A helical surface that mixes exposed hydrocarbon with charged side chains poses two problems at once. A binder has to cover the nonpolar atoms closely, and it has to do so without burying a charge that lacks a partner. The target here, a chorismate mutase domain-containing protein, presents such a surface, with leucines and methionines lying among arginine, lysine and glutamate residues.

Target sequence: MSTTHAAPTHTETTAPGRTDGGETDGARGRIDALDEQIIALVRERMTVSAAVQSARIAAGGRRVNLSREMEILARYRDDLGKPGTALAMTLLELCRGRV

Starting binder, a 92-residue miniprotein: SALKDLIFEGAKQFEKRVEDSVEKDKVMRFLDNLRKGMKAVGAGAKAMQIFKQFEGKAEKILKNKGLSDDEKKDELDVEMLDFLFDVLFDMQ

Modelled complex:
Amino acid sequence: MSTTHAAPTHTETTAPGRTDGGETDGARGRIDALDEQIIALVRERMTVSAAVQSARIAAGGRRVNLSREMEILARYRDDLGKPGTALAMTLLELCRGRV
Amino acid sequence: SALKDLIFEGAKQFEKRVEDSVEKDKVMRFLDNLRKGMKAVGAGAKAMQIFKQFEGKAEKILKNKGLSDDEKKDELDVEMLDFLFDVLFDMQ
Repeated sequence: MSTTHAAPTHTETTAPGRTDGGETDGARGRIDALDEQIIALVRERMTVSAAVQSARIAAGGRRVNLSREMEILARYRDDLGKPGTALAMTLLELCRGRV
Repeated sequence: SALKDLIFEGAKQFEKRVEDSVEKDKVMRFLDNLRKGMKAVGAGAKAMQIFKQFEGKAEKILKNKGLSDDEKKDELDVEMLDFLFDVLFDMQ
């Protein structure tokens, strides 16, 4: 498989001087990357949850699986404490959609 | 804790109760029994206030003639989960 790279893509920014925030920028960049990963996982969870919910409704089940959501709340509380319980509740609301 | 165990088991039985029927008197009677159980295991004033708020929301849902039975079940499930969250969050 051959790829031809012929287009010149030169964007020149003439900004003199140096920035003193290199180490802080690196740590900030790492946090931004983690946030992008977290958001992507949440979006994936929303997609999977919607598919599971649709299948359950098509099979005559209820839109909300209360027992399952209770287990998830307990797991997040066990692993992440009180703030983890709040995080789980938010995730469940996002993934359940409007009832 | 005894309160946690009770409200989790209560929620499981509530799920079965509303799956069987969303008749207001039957559901509210179940909830009255849960309230009595919470008092018996020593639930504090805050937990009882949270339950009272949930009980009021549940009754409003059950009285809402604009909701189908399935819609009532879905909304009651969400309100029960909110109740569990509020009690668990405040028990720390």

All the structures described are computed models, and every effect on binding is estimated from them rather than measured.

The binder meets the target with helices 1 and 4. From helix 1, F8, A11 and K12 gather around target M70, while E15 hydrogen-bonds to target S67 and the backbone of L66. On helix 4, D74 and D77 pair with R63 and R62, respectively, in a target loop. A nonpolar stripe follows, with binder M80, L81, L84 and F85 lying across target L66, M70 and M89. Each step is compared with the baseline, the best design up to that point.

Step 1, L81I, is predicted to leave binding about the same. In the middle of helix 4, leucine rests against target L66, E69 and M89. Isoleucine keeps L66 and E69 but exchanges M89 for M70 and L73. The two isomers apparently cover comparable amounts of nonpolar surface, and the baseline keeps L81.

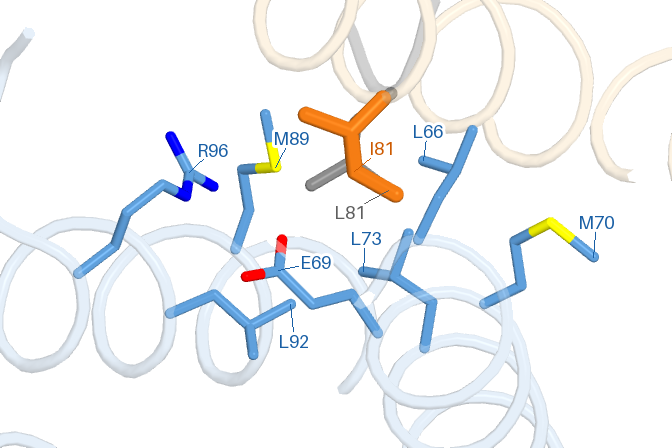
L81I, with the old side chain in gray, the new one in orange, and target residues including L66, M70, L73 and M89 in blue. Dashes in these pictures mark polar contacts in a single prediction; a bond that most other predictions lack is treated as absent in the text.

Step 2, D77H, is predicted to weaken binding. The aspartate forms a salt bridge with target R62 and lies against V64 and L66. The histidine variant cannot be placed reliably on the target, so its contacts offer no explanation, although a rigid ring may be awkward beside this loop. The substitution is dropped.

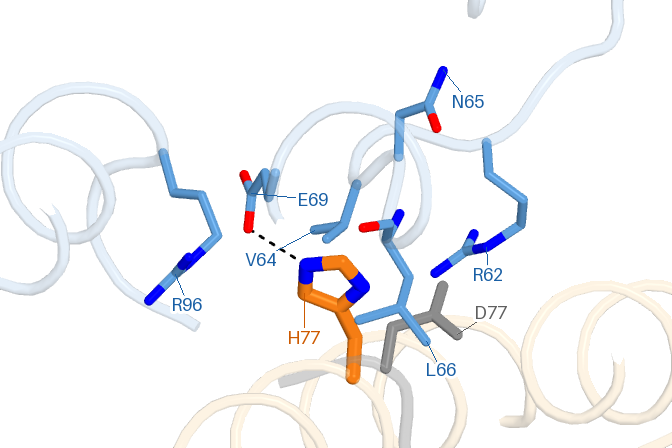
D77H beside target R62, V64, N65 and L66.

In step 3, L81F is expected to hurt. No dependable binding arrangement emerges to replace the leucine's contacts with target L66, E69 and M89. Since isoleucine is tolerated here, a reasonable inference is that the space suits a medium aliphatic group better than a large aromatic one. Leucine stays.

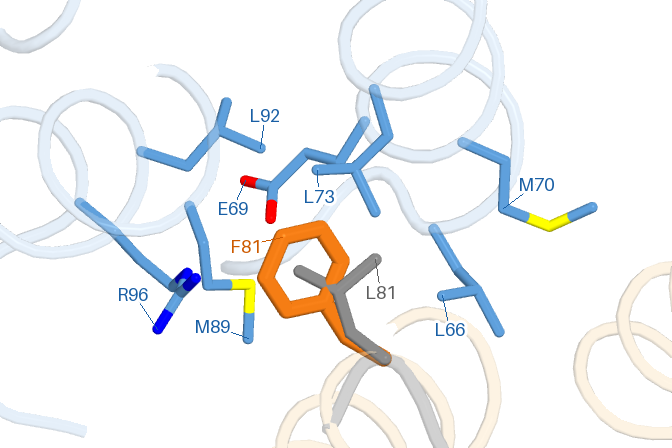
L81F, laid onto the earlier design's pose, among target L66, E69, L73 and M89.

Step 4, D77Q, is predicted to stabilize the complex. Glutamine gives up the salt bridge to target R62 and the contact with V64, retaining L66, and the binder shifts. Binder D70 now engages R62 through a salt bridge and a backbone hydrogen bond, F8 reaches target L73, and binder D82 no longer sits near the like charge of target E93. In exchange, binder L81 loses target M89 and binder F85 loses target T85.

Removing the charge is evidently not sufficient, because histidine also does that. The benefit probably comes from the new seating that a flexible, neutral side chain allows. D77Q enters the baseline.

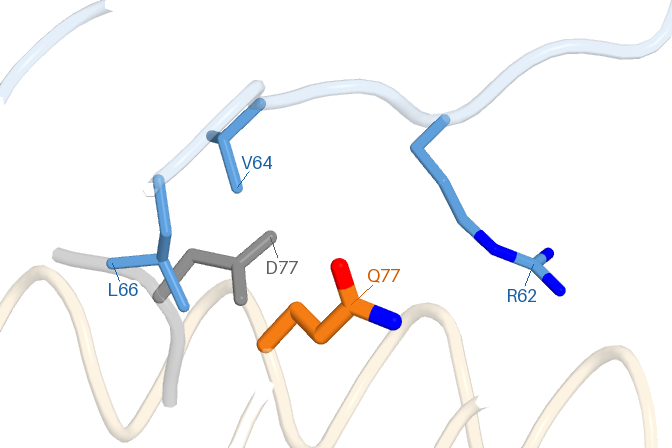
D77Q with target R62, V64 and L66.

Step 5 combines K12T/F85M, and the variant is expected to be a weaker binder. On helix 1, threonine only grazes target M70, which the lysine lay against. On helix 4, the baseline's F85 spans target L73, M89, L92 and E93, whereas methionine reaches just M89 and L92. A new salt bridge from binder D82 to target R96 apparently fails to compensate. Either substitution could be responsible, and neither is kept.

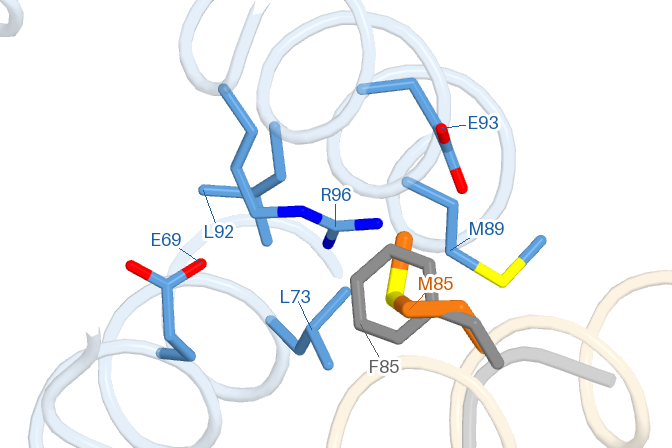
F85M facing target L73, M89, L92 and E93.

In step 6, L88V is predicted to destabilize the complex. Near the end of helix 4, leucine touches target M89, but the shorter valine finds no lasting partner. The binder moves: F8 leaves target L73, and D74 trades its bonds to target R63 for contacts with V64, while binder K73 meets target R62. Leucine's reach may help hold the whole interface in register, and it is retained.

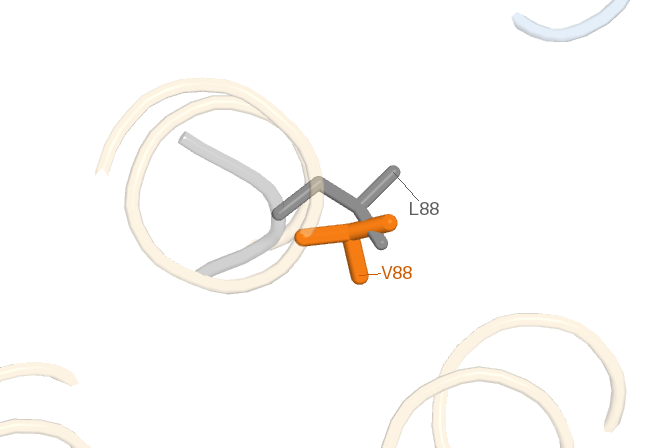
L88V, with the old binder laid onto the new pose and no target residue near enough to draw.

Step 7, A11I/E15F, is predicted to weaken binding severely. Position 11 of helix 1 switches from target M70 to L66. Phenylalanine at 15 touches target V64 and L66 but cannot reproduce glutamate's hydrogen bonds to the L66 and S67 backbone and the S67 side chain. Binder Q77 and M80 also lose L66, and binder D86 approaches the like charge of target E93, although D82 gains a bridge to target R96. Crowding around L66 and lost hydrogen bonds are both plausible causes, and the pair is rejected without separating them.

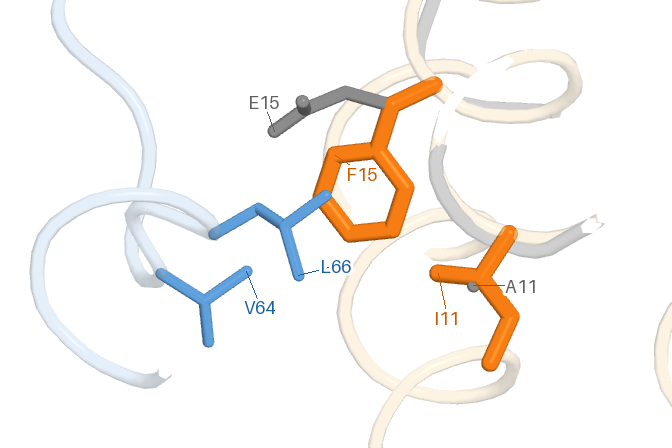
A11I/E15F near target V64 and L66, with the old binder laid onto the new pose.

Step 8, K4E, is expected to help. Lysine near the start of helix 1 hardly reaches target R77 and carries the same charge. Glutamate forms a salt bridge with that arginine, so the gain most likely comes from turning a mild repulsion into an attraction. The baseline now carries K4E/D77Q.

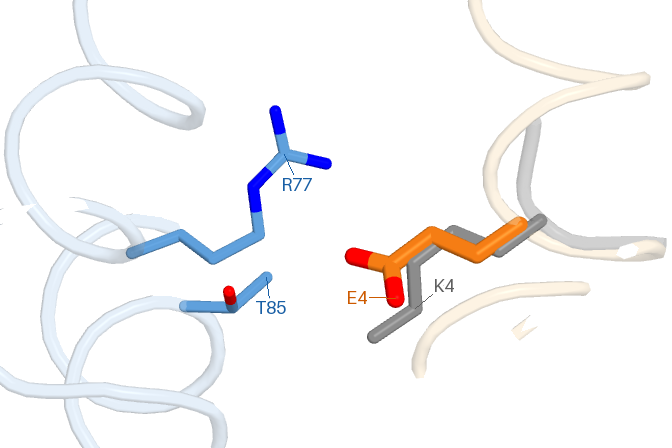
K4E with target R77 and T85.

In step 9, F89K is predicted to strengthen binding. Phenylalanine at this helix 4 position lies against target M89 and E93 but offers the carboxylate no countercharge. Lysine seems to suit both neighbors, keeping the methionine contact while its amino group pairs with E93. Binder Q92 also gains contact with target K82 and M89. F89K is carried forward.

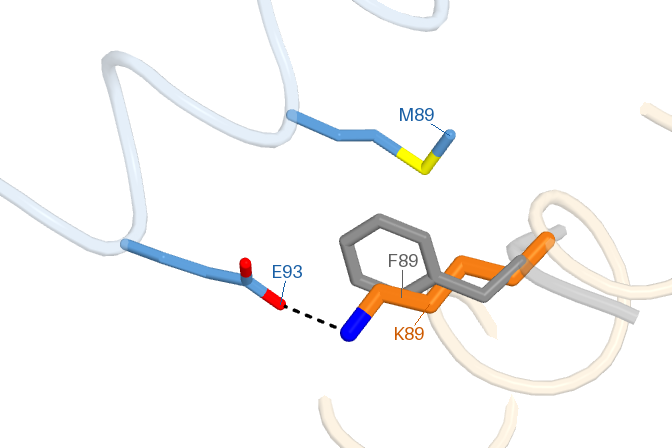
Binder substitution F89K beside target M89 and E93.

Step 10, D20A, is expected neither to help nor to hurt. This helix 1 position makes no persistent contact with the target as either aspartate or alanine, which is consistent with the outcome. The baseline is unchanged.

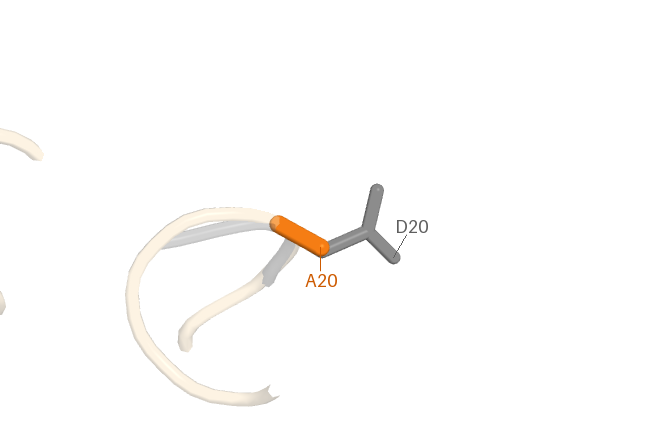
D20A, with no target residue close enough to be shown.

Step 11, F8L, is predicted to leave the complex about as stable as before. The helix 1 phenylalanine covers target M70 and L73, and leucine keeps only L73. Binder Q92 loses target M89, but binder K12 settles against M70 and D5 pairs with target R77. These gains may offset the smaller side chain. F8 remains.

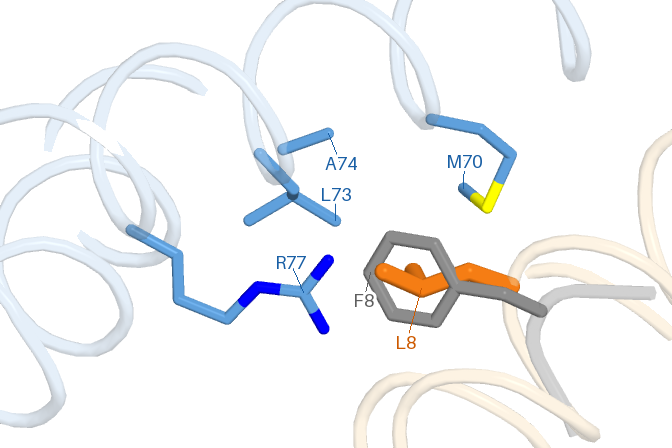
F8L among target M70, L73, A74 and R77.

In step 12, A40K has no appreciable predicted effect on binding. The position lies on helix 2, where neither side chain engages the target. Binder Q92 loses its contact with target K82, seemingly at little cost, and the substitution is not adopted.

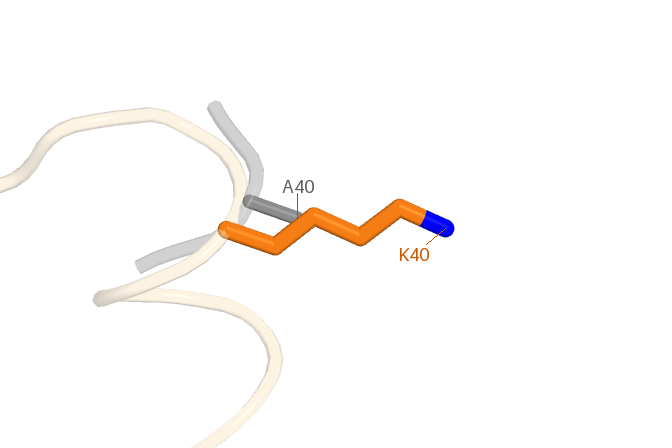
A40K, with no target residue within drawing range.

Step 13, F85M/Q92Y, is expected to give a much weaker binder. Methionine at 85 holds only target M89, giving up L73, L92 and E93. At the binder's C-terminus, tyrosine keeps target K82 and M89 and exchanges A86 for T85, while neighboring binder M91 loses its backbone hydrogen bond to K82. F85M has now appeared in two unfavorable pairs, which casts suspicion on it without isolating its effect. Both substitutions are discarded.

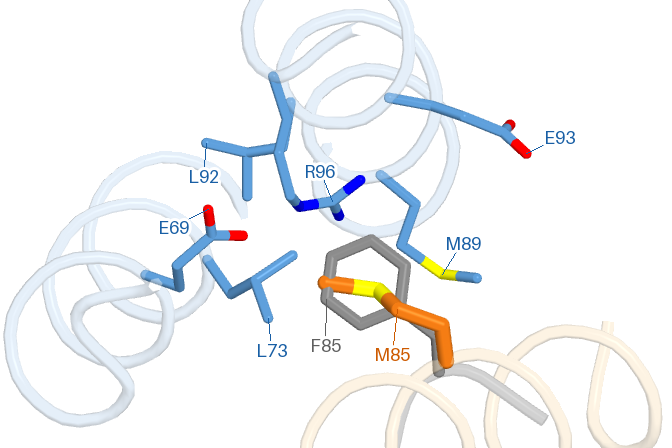
F85M with target E69, L73, M89, L92, E93 and R96.

Step 14, I7L/L84V, is predicted to stabilize the complex. On helix 1, isoleucine has no regular target partner and leucine just brushes target M70. On helix 4, valine touches M70 as leucine did. The clearer changes are nearby, where binder D5 forms a salt bridge with target R77, F8 extends to the same arginine, and K12 meets target S67. The pair may let helix 1 settle more closely, though the contribution of each is unknown. Both join the baseline.

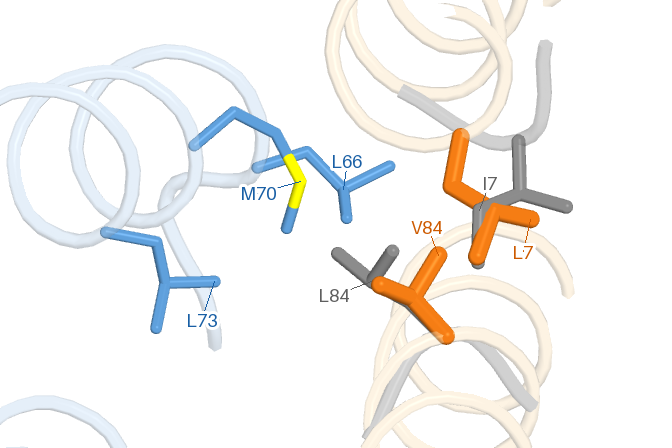
I7L/L84V near target L66, M70 and L73.

With step 15, E15K, predicted binding stays about level. Glutamate's hydrogen bonds to target L66 and S67 disappear, but lysine still lies along L66 and hydrogen-bonds to target N65. Taken with step 7, this suggests that a long side chain with a polar tip serves here whichever charge it carries. The baseline keeps E15.

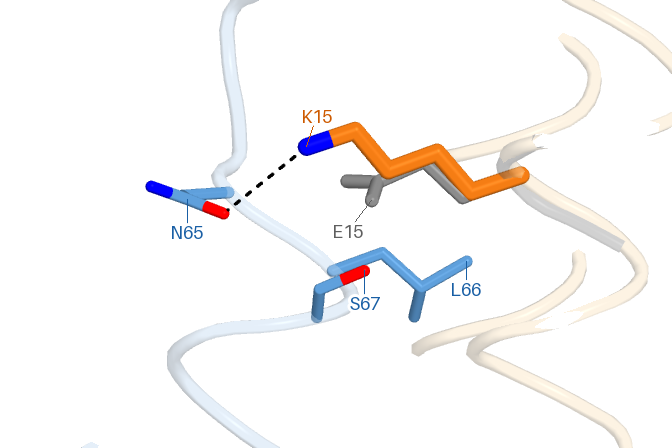
E15K beside target N65, L66 and S67.

Step 16, F8Y/Q77L, is expected to give a binder of similar strength. Tyrosine preserves the ring's contacts with target M70, L73 and A74 but loses R77. At binder position 77, leucine touches target R62 in place of L66. Binder L88 gains target L73, while binder K73 comes near the like charge of R62. Gains and losses may cancel, and neither substitution is retained.

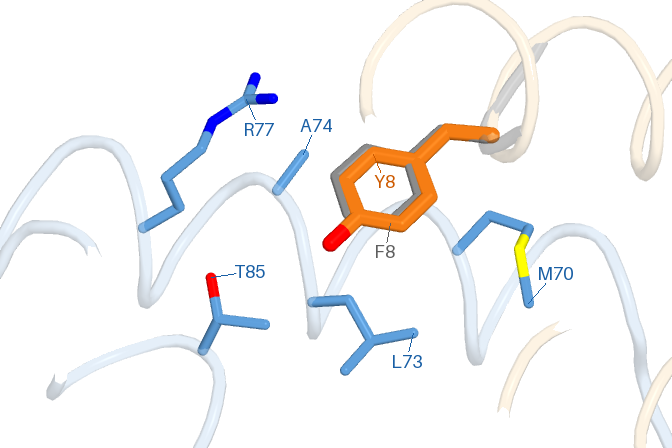
F8Y facing target M70, L73, A74 and R77.

In step 17, F85H is predicted to weaken binding. Of the patch formed by target L73, M89, L92 and E93, histidine reaches only M89. This substitution stands alone, so it shows directly that the position matters in the models. Both the smaller, polar histidine and the flexible methionine cover less of the patch, suggesting a need for a broad nonpolar ring. F85 stays.

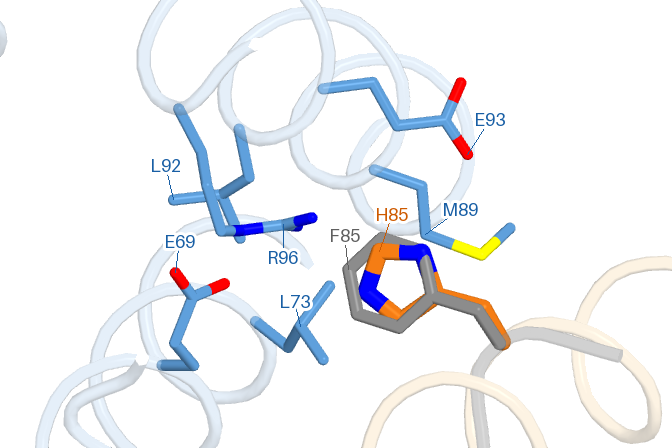
F85H with target L73, M89, L92 and E93.

Step 18, D5E/D70L, is predicted to make little difference to the stability of the complex. Binder position 5 loses its salt bridge to target R77, and position 70 loses its salt bridge and backbone hydrogen bond to target R62, each leaving only a glancing contact. Binder D74 now pairs with R62, however. Other acidic residues near both arginines may make the lost bridges dispensable. The baseline is kept.

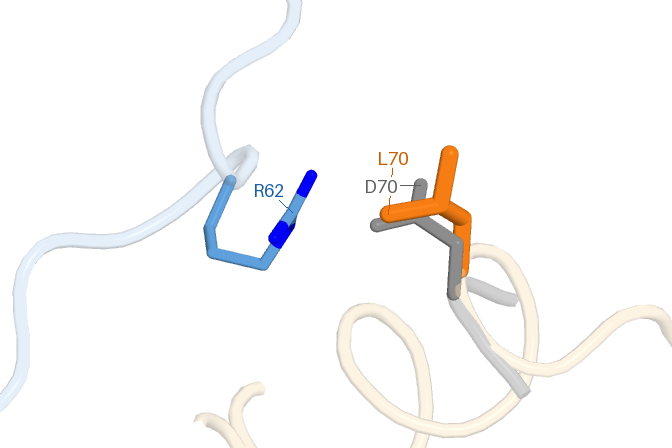
D70L beside target R62.

The best design overall is the one reached in step 14, K4E/I7L/D77Q/L84V/F89K. Its interface is modelled with confidence, and it is expected to be a far stronger binder than the starting design.

Final sequence: SALEDLLFEGAKQFEKRVEDSVEKDKVMRFLDNLRKGMKAVGAGAKAMQIFKQFEGKAEKILKNKGLSDDEKKDELQVEMLDFVFDVLKDMQ

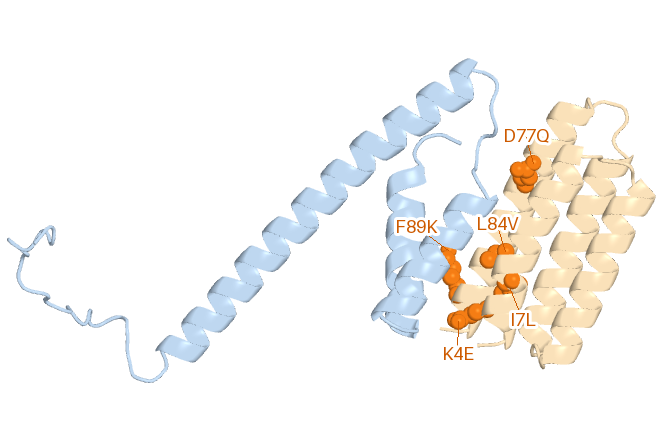
The final complex, with the target in pale blue, the binder in pale orange, and the side chains that differ from the start as orange spheres.

The predictions favor a binder that covers target L66, M70, L73 and M89 with well-fitted nonpolar side chains. On helix 4, that means phenylalanine at 85, the reach of leucine at 88, and leucine or isoleucine at 81, with M80 resting on target L66. Binder position 8 is more permissive, accepting leucine or, alongside Q77L, tyrosine. L7 and V84 are favored as a pair near target M70.

Around this core, the models favor complementary charge: glutamate at binder position 4 for target R77, lysine at 89 for target E93, and acidic residues such as D70 and D74 near target R62 and R63, although not every salt bridge is needed. Binder position 77 does best with a neutral, non-aromatic side chain such as glutamine, and position 15 suits a long one that can hydrogen-bond near target N65 to S67. The changes to avoid in the binder, on these predictions, are histidine at 77, phenylalanine at 81, less nonpolar coverage from 85 or 88, and bulky hydrophobic residues placed together at 11 and 15.